Fitting a minibinder to a Serratia lipoprotein

A methionine lies on a helix of this Serratia lipoprotein, its flexible, oily side chain set between an aspartate and an arginine on neighbouring turns. It belongs to a mostly helical site where hydrophobic and polar residues mingle. All structures and binding outcomes here are computed predictions, and none comes from an experiment.

The target sequence, which may be one domain of the protein: MLTLRQTLAMILKCKNYDKTTFVRNMKRTFLICTIAISVVGCAPKPTMNQSQYQQTATLLAAVRKCNEDGNMDRTVAALGLRYLSDTMNRSYTYDPNLLQTYVAEMTTRASTSPPTKAQCNDISLMIEDRTQQIRINNENVRMQQEQINQWNSQRPVTTYCNKVGTQTFCNSY

The starting 68-residue minibinder: MSRLLARVALAQEYASENNQYLDPDELWWLFRALFSAQWNGKSPEELAEAVREFLREVSERRERRRRQ

The two are predicted to dock like this:
Amino acid sequence: MLTLRQTLAMILKCKNYDKTTFVRNMKRTFLICTIAISVVGCAPKPTMNQSQYQQTATLLAAVRKCNEDGNMDRTVAALGLRYLSDTMNRSYTYDPNLLQTYVAEMTTRASTSPPTKAQCNDISLMIEDRTQQIRINNENVRMQQEQINQWNSQRPVTTYCNKVGTQTFCNSY
Amino acid sequence: MSRLLARVALAQEYASENNQYLDPDELWWLFRALFSAQWNGKSPEELAEAVREFLREVSERRERRRRQ
């Protein structure tokens, strides 16, 4: 069983460990996942099951309660709700009315058994990590597009010009 | 650092070492699953099993996509 300090050291080591290798692996993974995500984005989304409804509603209620109790910054809470909504709509087909039923249940539960400050901090850190992952992905996509644009603008164009009388005709291939 | 975030970080490290790095949506859904389990009083052993099951599901989903 890992202690908290050993766990933190592993996380910090992961972030600092092989930063260049990690970034390269992330770039390759993001490149492959970006292309695959585009293809998967056209595929049918799975239907959210009961467990996933409960998990989603639980996290949503927890974010709201953490903000209400002053255990989460308002801006972080707003981002968390946006990310939850965006990823849910991207990942699943679901019934919004059924979701609201679970949200009402979990909101009531959060009132009687609220998330602790430590739990609210965990959610905040995940929201911040998600924000950073989106930023990194956007930069990788931008750099990939710039490389494609540069390749296309540098693509050789062979121009043949033939003089026919006083006129010159040029064709590029 | 909480044990929940540590489990998320370990899952990502394991996936990365097997060239199966969890994308941001998958990481988010893993956290959602673990947070709900923890809030419902699941034991550390149950949380560890939940991570293993989640990684298996991701691997199977990716394998099905490759066969198409």
């Amino acid at each position: 069983m890992l202690t908290l300090r050993q766990t933190l050291a592993m996380i910090l080591k992961c972030k600092n460990y092989d930063k260049t290798t990690f970034v390269r692996n992330m770039k390759r993974t993001f490149l492959i996942c970006t292309i695959a995500i585009s293809v998967v984005g056209c595929a049918p989304k799975p239907t959210m099951n009961q467990s996933q409804y409960q998990q989603t509603a639980t996290l949503l209620a927890a974010v709201r309660k953490c903000n209400e109790d002053g255990n989460m910054d308002r801006t972080v809470a707003a981002l968390g709700l946006r990310y939850l909504s965006d990823t849910m709509n991207r990942s699943y087909t679901y019934d919004p009315n059924l979701l609201q039923t679970y949200v009402a249940e979990m909101t009531t539960r959060a009132s009687t058994s609220p998330p602790t400050k430590a739990q609210c901090n965990d959610i905040s850190l995940m929201i911040e990590d998600r924000t950073q992952q989106i930023r990194i992905n956007n930069e990788n996509v931008r750099m990939q597009q710039e490389q494609i644009n540069q390749w296309n603008s540098q693509r050789p164009v062979t121009t043949y010009c033939n003089k026919v009388g006083t006129q010159t005709f040029c064709n590029s291939y | 650092m909480s044990r929940l975030l540590a489990r998320v970080a370990l899952a990502q490290e394991y996936a990365s070492e097997n060239n199966q790095y969890l994308d941001p949506d998958e990481l988010w859904w893993l956290f959602r699953a673990l947070f709900s389990a923890q809030w419902n009083g699941k034991s550390p052993e149950e949380l560890a099993e939940a991570v293993r099951e989640f990684l298996r599901e991701v691997s199977e989903r990716r394998e099905r996509r490759r066969r198409q």

The binder lays its second helix along the site. Mutations are always in the binder, and each mutant is compared with the working design, the highest-ranking one up to that point.

What do L10→M, F31→L and R32→Q do together? The mutant ranks worse. F31 lies against the target's L59, D122, I123 and M126, whereas leucine reaches only M126. Glutamine keeps R32's contact with L59 but drops its hydrogen bonds to target Q55, T56 and Y92. Position 10 is off the interface. The binder settles differently, and either loss could be responsible.

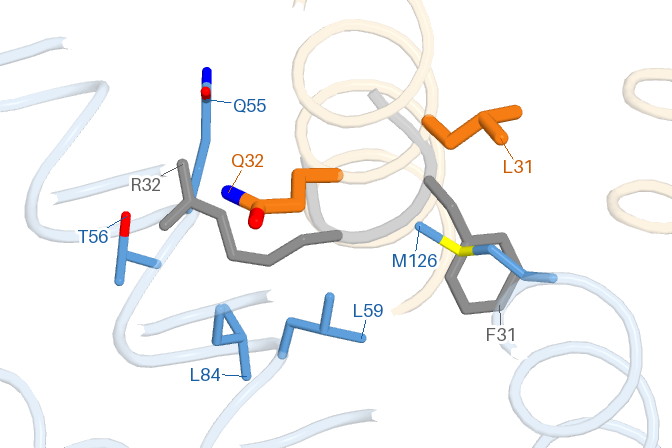
R32→Q and F31→L near target Q55, T56, L59 and M126, with the old binder overlaid on the new pose, old side chains gray, new ones orange and target residues blue. Only one of the repeated predictions is pictured each time, with dashes for its possible hydrogen bonds; the text goes by what most predictions agree on, which may be fewer bonds.

How does V8→W fare with D25→E? Predicted binding is much weaker. D25 forms salt bridges with both R90 and R130 of the target. The longer glutamate keeps R90 and finds S91 but loses R130, while the new tryptophan leans on target M126 and the binder moves. Keeping the charge may not be enough, though the bulk at position 8 could also be the cause.

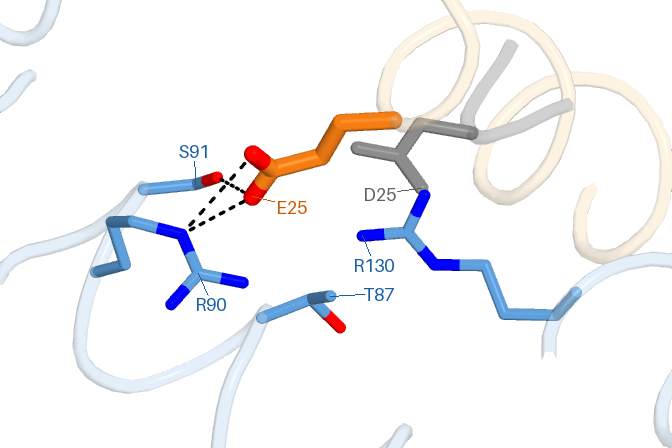
D25→E with target T87, R90, S91 and R130.

What about W29→E alone? It ranks higher and becomes the working design. Tryptophan covers the target's T87, M88, S91 and Y92 and hydrogen-bonds to S91. Glutamate covers less but bonds to both S91 and Y92, which suggests that this pair of hydroxyls suits a polar acceptor better than a large ring.

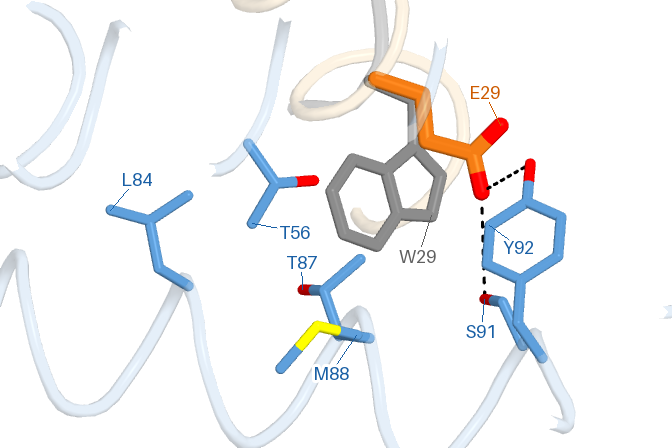
W29→E with target T87, M88, S91 and Y92.

What follows from S2→G and W39→Y? This is a better predicted binder, and both mutations are carried forward. Glycine gives up a hydrogen bond to target D122. Tyrosine keeps the tryptophan's contact with target T58 and its bond to the S113 backbone, and rests against R109 in place of A110. The smaller ring may fit this edge more easily, but the two mutations cannot be judged separately.

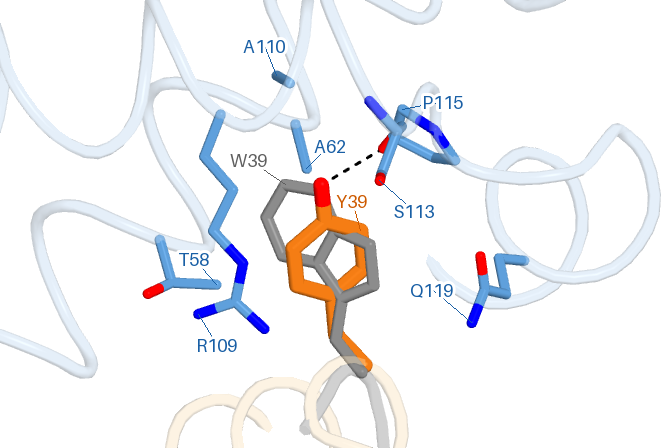
W39→Y with target T58, R109, A110 and S113.

Do L5→N, F35→Y and R61→K make a difference? The ranking hardly changes, so the working design stays. Tyrosine meets the same target residues as F35: T58, L59, A62, Q119 and I123. Asparagine trades L5's hydrophobic contact with target L125 and M126 for a bond to the D122 backbone, and lysine loses R61's bond to Y92. Gains and losses may cancel.

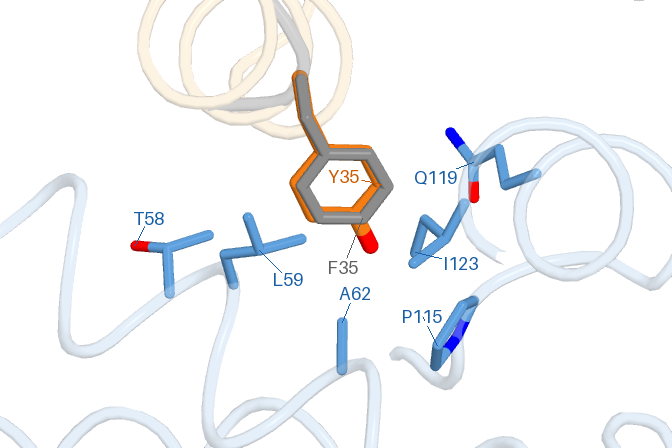
F35→Y with target T58, L59, A62, Q119 and I123.

Where do R3→K, L5→M and V8→D lead? The mutant ranks far lower. None of the new side chains holds a lasting contact with the target, so L5's hold on L125 and M126 is gone, and the binder sits differently. An acid in place of valine might also unsettle the binder's first helix, though the contacts cannot show that.

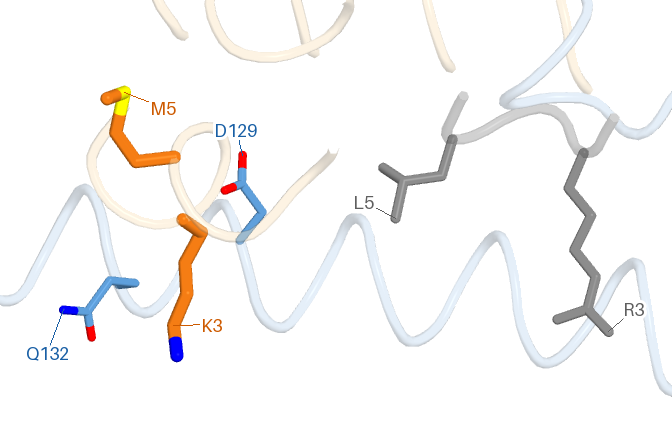
L5→M and R3→K near target D129 and Q132, with the old binder overlaid on the new pose.

What is the effect of L27→H? It is expected to hurt. Leucine only grazes the target's M126 and Q133, while histidine presses more closely on M126, and the binder's P24 loses touch with target R130. A polar ring may be a poor neighbour for methionine, but the contacts give no clear explanation.

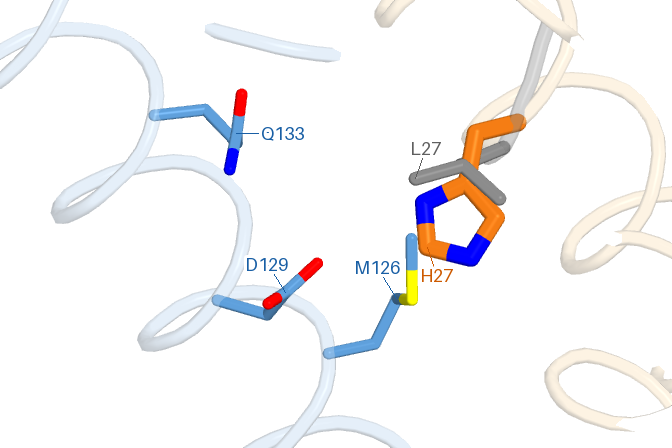
L27→H with target M126, D129 and Q133.

How does E29→L compare? It is a poorer predicted binder. Leucine touches the target's T87, M88 and Y92 but cannot hydrogen-bond to Y92 as glutamate does. The binder moves, and its R61 also loses a bond to Y92, although R32 gains one. As with the original tryptophan, extra hydrophobic cover seems to be worth less here than glutamate's polar contact.

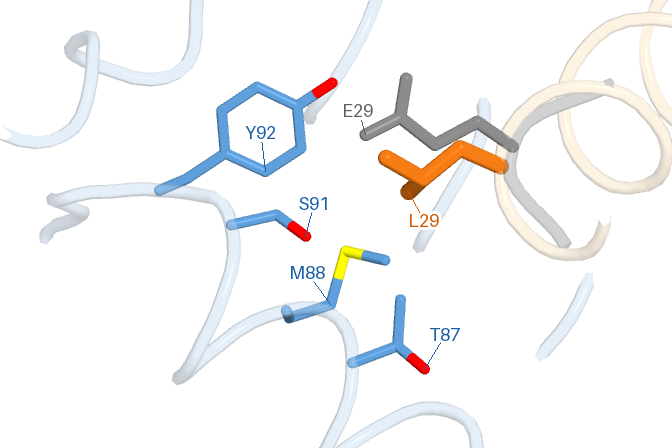
E29→L with target T87, M88, S91 and Y92.

What happens with F31→N, R32→L and E57→L? Predicted binding is far weaker. Of F31's target partners, the small, polar asparagine retains only M126. Leucine at 32 meets target L59 and L84 but leaves Q55 and T56, and position 57 merely brushes Q52 in either form. Uncovering the hydrophobic patch beneath F31 is a plausible cost, though it is not tested alone here.

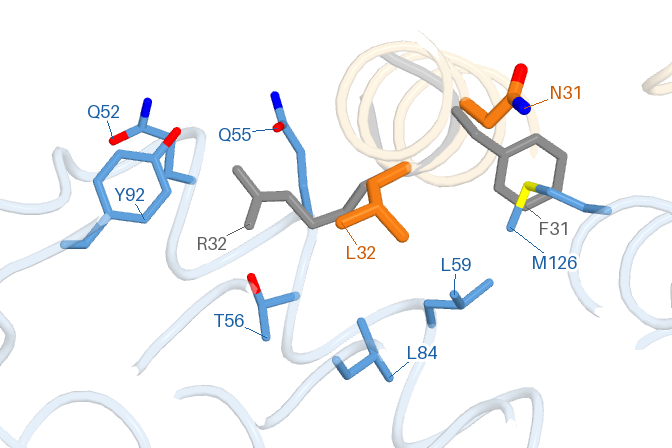
R32→L and F31→N with target Q55, T56, L59, L84 and M126.

And the ring-bearing set L5→W, F31→Y and R32→H? It ranks lower. Tryptophan fails to take over L5's contacts, and histidine sits by target L59 and L84 without arginine's bond to T56. Tyrosine adds only a hydroxyl to F31, yet in the altered pose it touches M126 alone. That hydroxyl may be unwelcome, or the other mutations may pull the ring away.

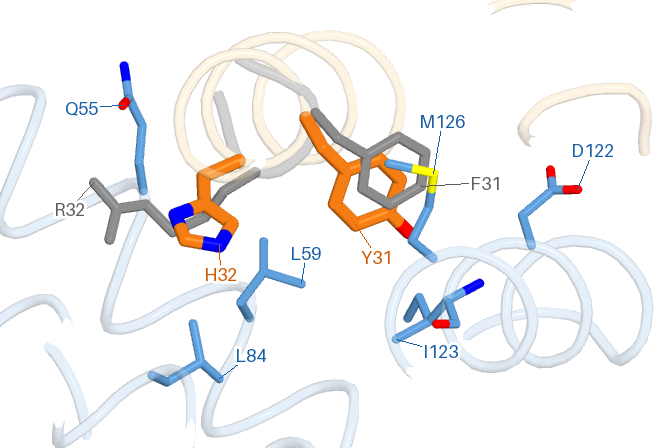
R32→H and F31→Y near target Q55, L59, L84, I123 and M126, with the old binder overlaid on the new pose.

What comes of W28→F with S36→N? Predicted binding is about the same, and neither mutation is kept at this point. Phenylalanine holds on to the target's Y83, L84 and T87, gives up L59, I127 and R130, and picks up M126. Asparagine stays against Q55 and T58 and adds a hydrogen bond to T58, with no evident net gain.

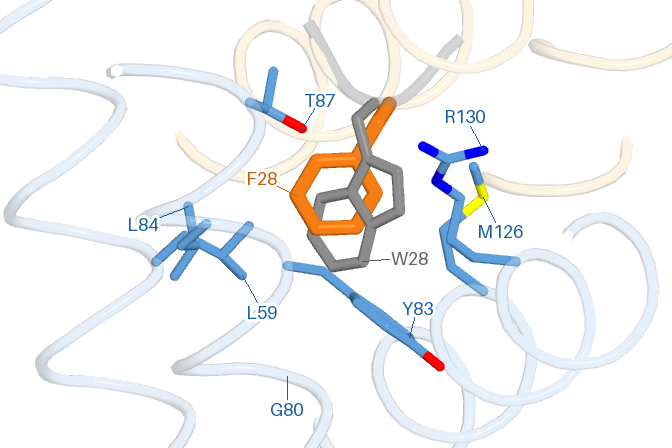
W28→F with target L59, Y83, L84, T87, M126 and R130.

How do R3→Y, L4→K and D25→K turn out? The mutant ranks far worse. Lysine at 25 bonds to target S91, but the salt bridges to R90 and R130 vanish, and a positive charge now lies near those arginines. Tyrosine reaches target L125, K4 makes no stable contact, and L5 comes off L125 and M126 as the binder moves. Charge repulsion is a likely contributor, though three things change at once.

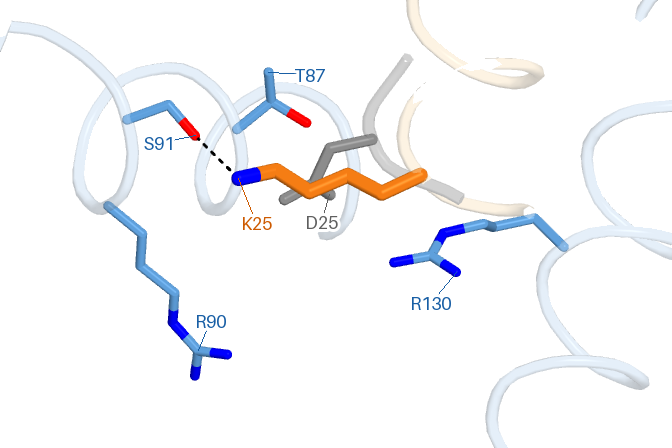
D25→K with target T87, R90, S91 and R130.

What if W28→F is joined by S36→A and R64→A? Predicted binding is stronger, and all three enter the working design. F28 again lies against the target's Y83, L84, T87 and M126. Alanine keeps serine's contacts with Q55 and T58, and position 64 is away from the target. The binder's E29 and R32 gain bonds to target S91 and Q55, respectively. Since W28→F brings no gain alongside S36→N, the alanines probably matter, perhaps because alanine favors a helix and takes little room at 36.

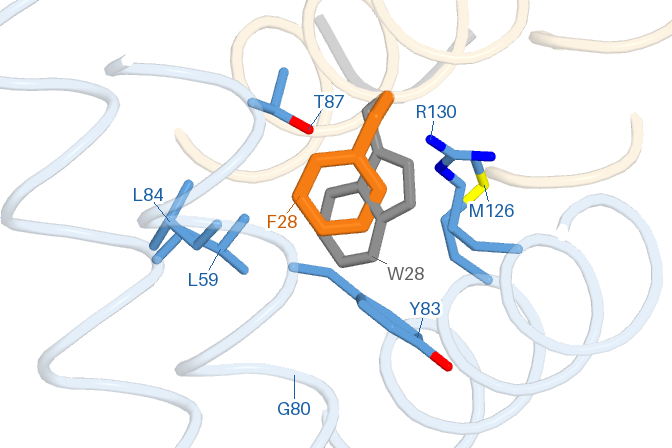
W28→F with target Y83, L84, T87 and M126.

Does N40→D change anything? The mutant ranks about level, so asparagine stays. A hydrogen bond to the target's R109 becomes a salt bridge, while the binder's Y39 loses some contact with S113. At the edge of the site, where water competes for charges, an ion pair may offer little over a neutral bond.

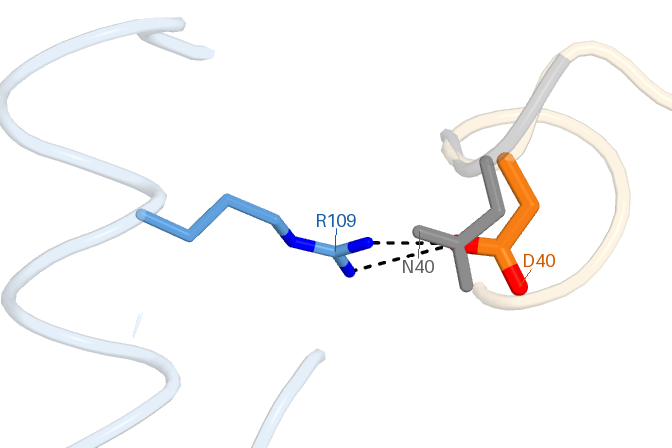
N40→D with target R109.

What is the result of R32→T, A33→L and Q68→A? This is a much poorer predicted binder. Threonine still touches target Q55 and L59 but lacks arginine's bonds to Q55 and T56 and its reach to M88. Leucine brings more bulk against Q55, alanine drops the binder tail's contact with target P44, and the binder changes position. This mutant cannot tell those effects apart.

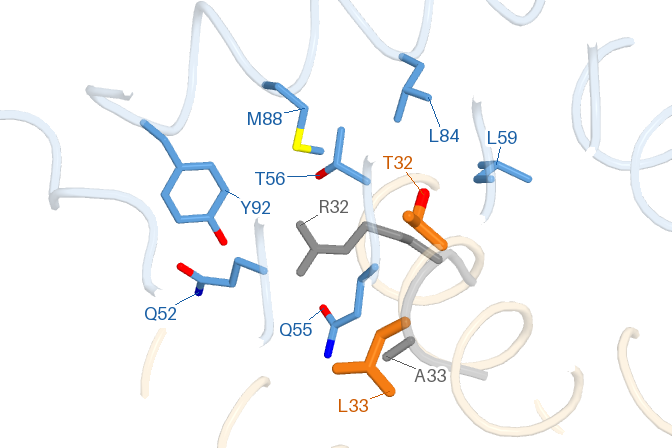
R32→T and A33→L with target Q55, T56, L59 and M88.

What does R32→T do on its own? Predicted binding is essentially unchanged, and the working design keeps its arginine. Threonine loses the same hydrogen bonds and remains against target Q55 and L59, so those bonds appear dispensable. The previous mutant's large drop therefore seems to need A33→L, Q68→A or both, and crowding at Q55 is one possible reason.

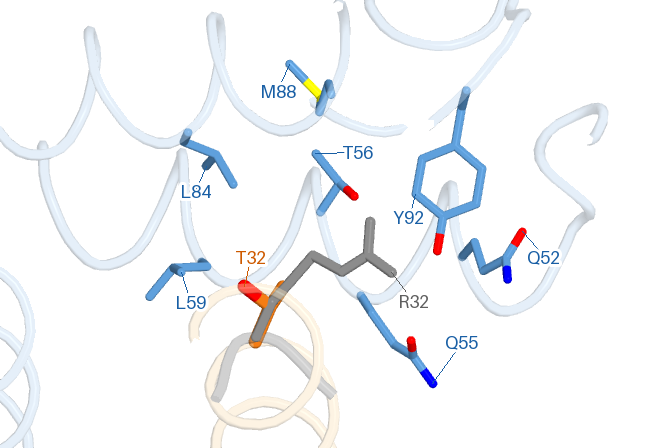
R32→T with target Q55, T56, L59 and M88.

What about F31→G alongside R32→T? The pair is expected to hurt. Glycine has no side chain to cover the target's L59, D122 and I123, and only skims M126. Because R32→T alone is neutral, the loss points to position 31, probably through the missing ring and perhaps through glycine's tendency to loosen a helix.

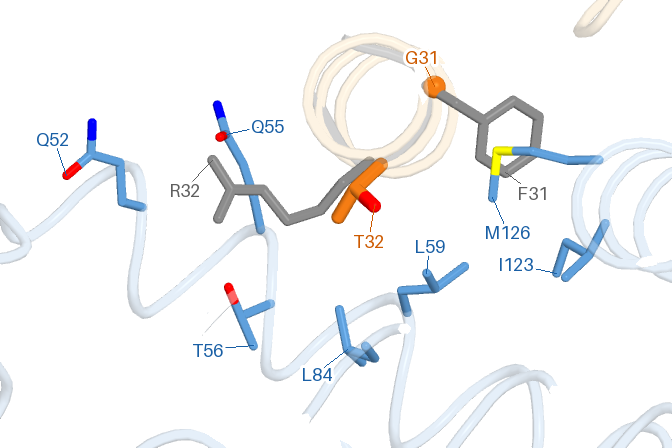
R32→T and F31→G with target Q55, T56, L59, I123 and M126.

The best design overall carries S2→G, W28→F, W29→E, S36→A, W39→Y and R64→A. It ranks far higher than the start, and its interface is predicted with confidence.

Its sequence: MGRLLARVALAQEYASENNQYLDPDELFELFRALFAAQYNGKSPEELAEAVREFLREVSERREARRRQ

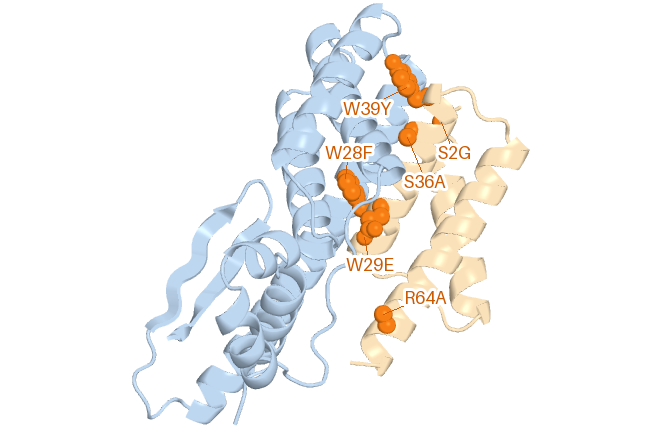
The whole final complex, with the target pale blue, the binder pale orange and side chains that differ from the start as orange spheres.

So what does this target want from a binder? The predictions favor a helix with aromatic rings at 28, 31 and 35, covering the target's hydrophobic surface around L59, L84, I123 and M126. Phenylalanine at 31 has the best support, as every mutant replacing it ranks lower, though always with other mutations present. Position 28 appears to accept phenylalanine or tryptophan, and 35 phenylalanine or tyrosine. Leucine at 5 adds cover over target L125 and M126.

Around that core, the predictions favor aspartate at binder position 25 between target R90 and R130, glutamate at 29 for S91 and Y92, a small residue at 36, and tyrosine at 39 bonding to the S113 backbone. Position 32 can be arginine or threonine, and 40 asparagine or aspartate. They disfavor leucine or tryptophan at 29, histidine at 27 and removing the ring at 31. Less certainly, since the evidence comes from combined mutations, they also argue against a longer or positive side chain at 25, bulk at 33, and a large or acidic residue at 8.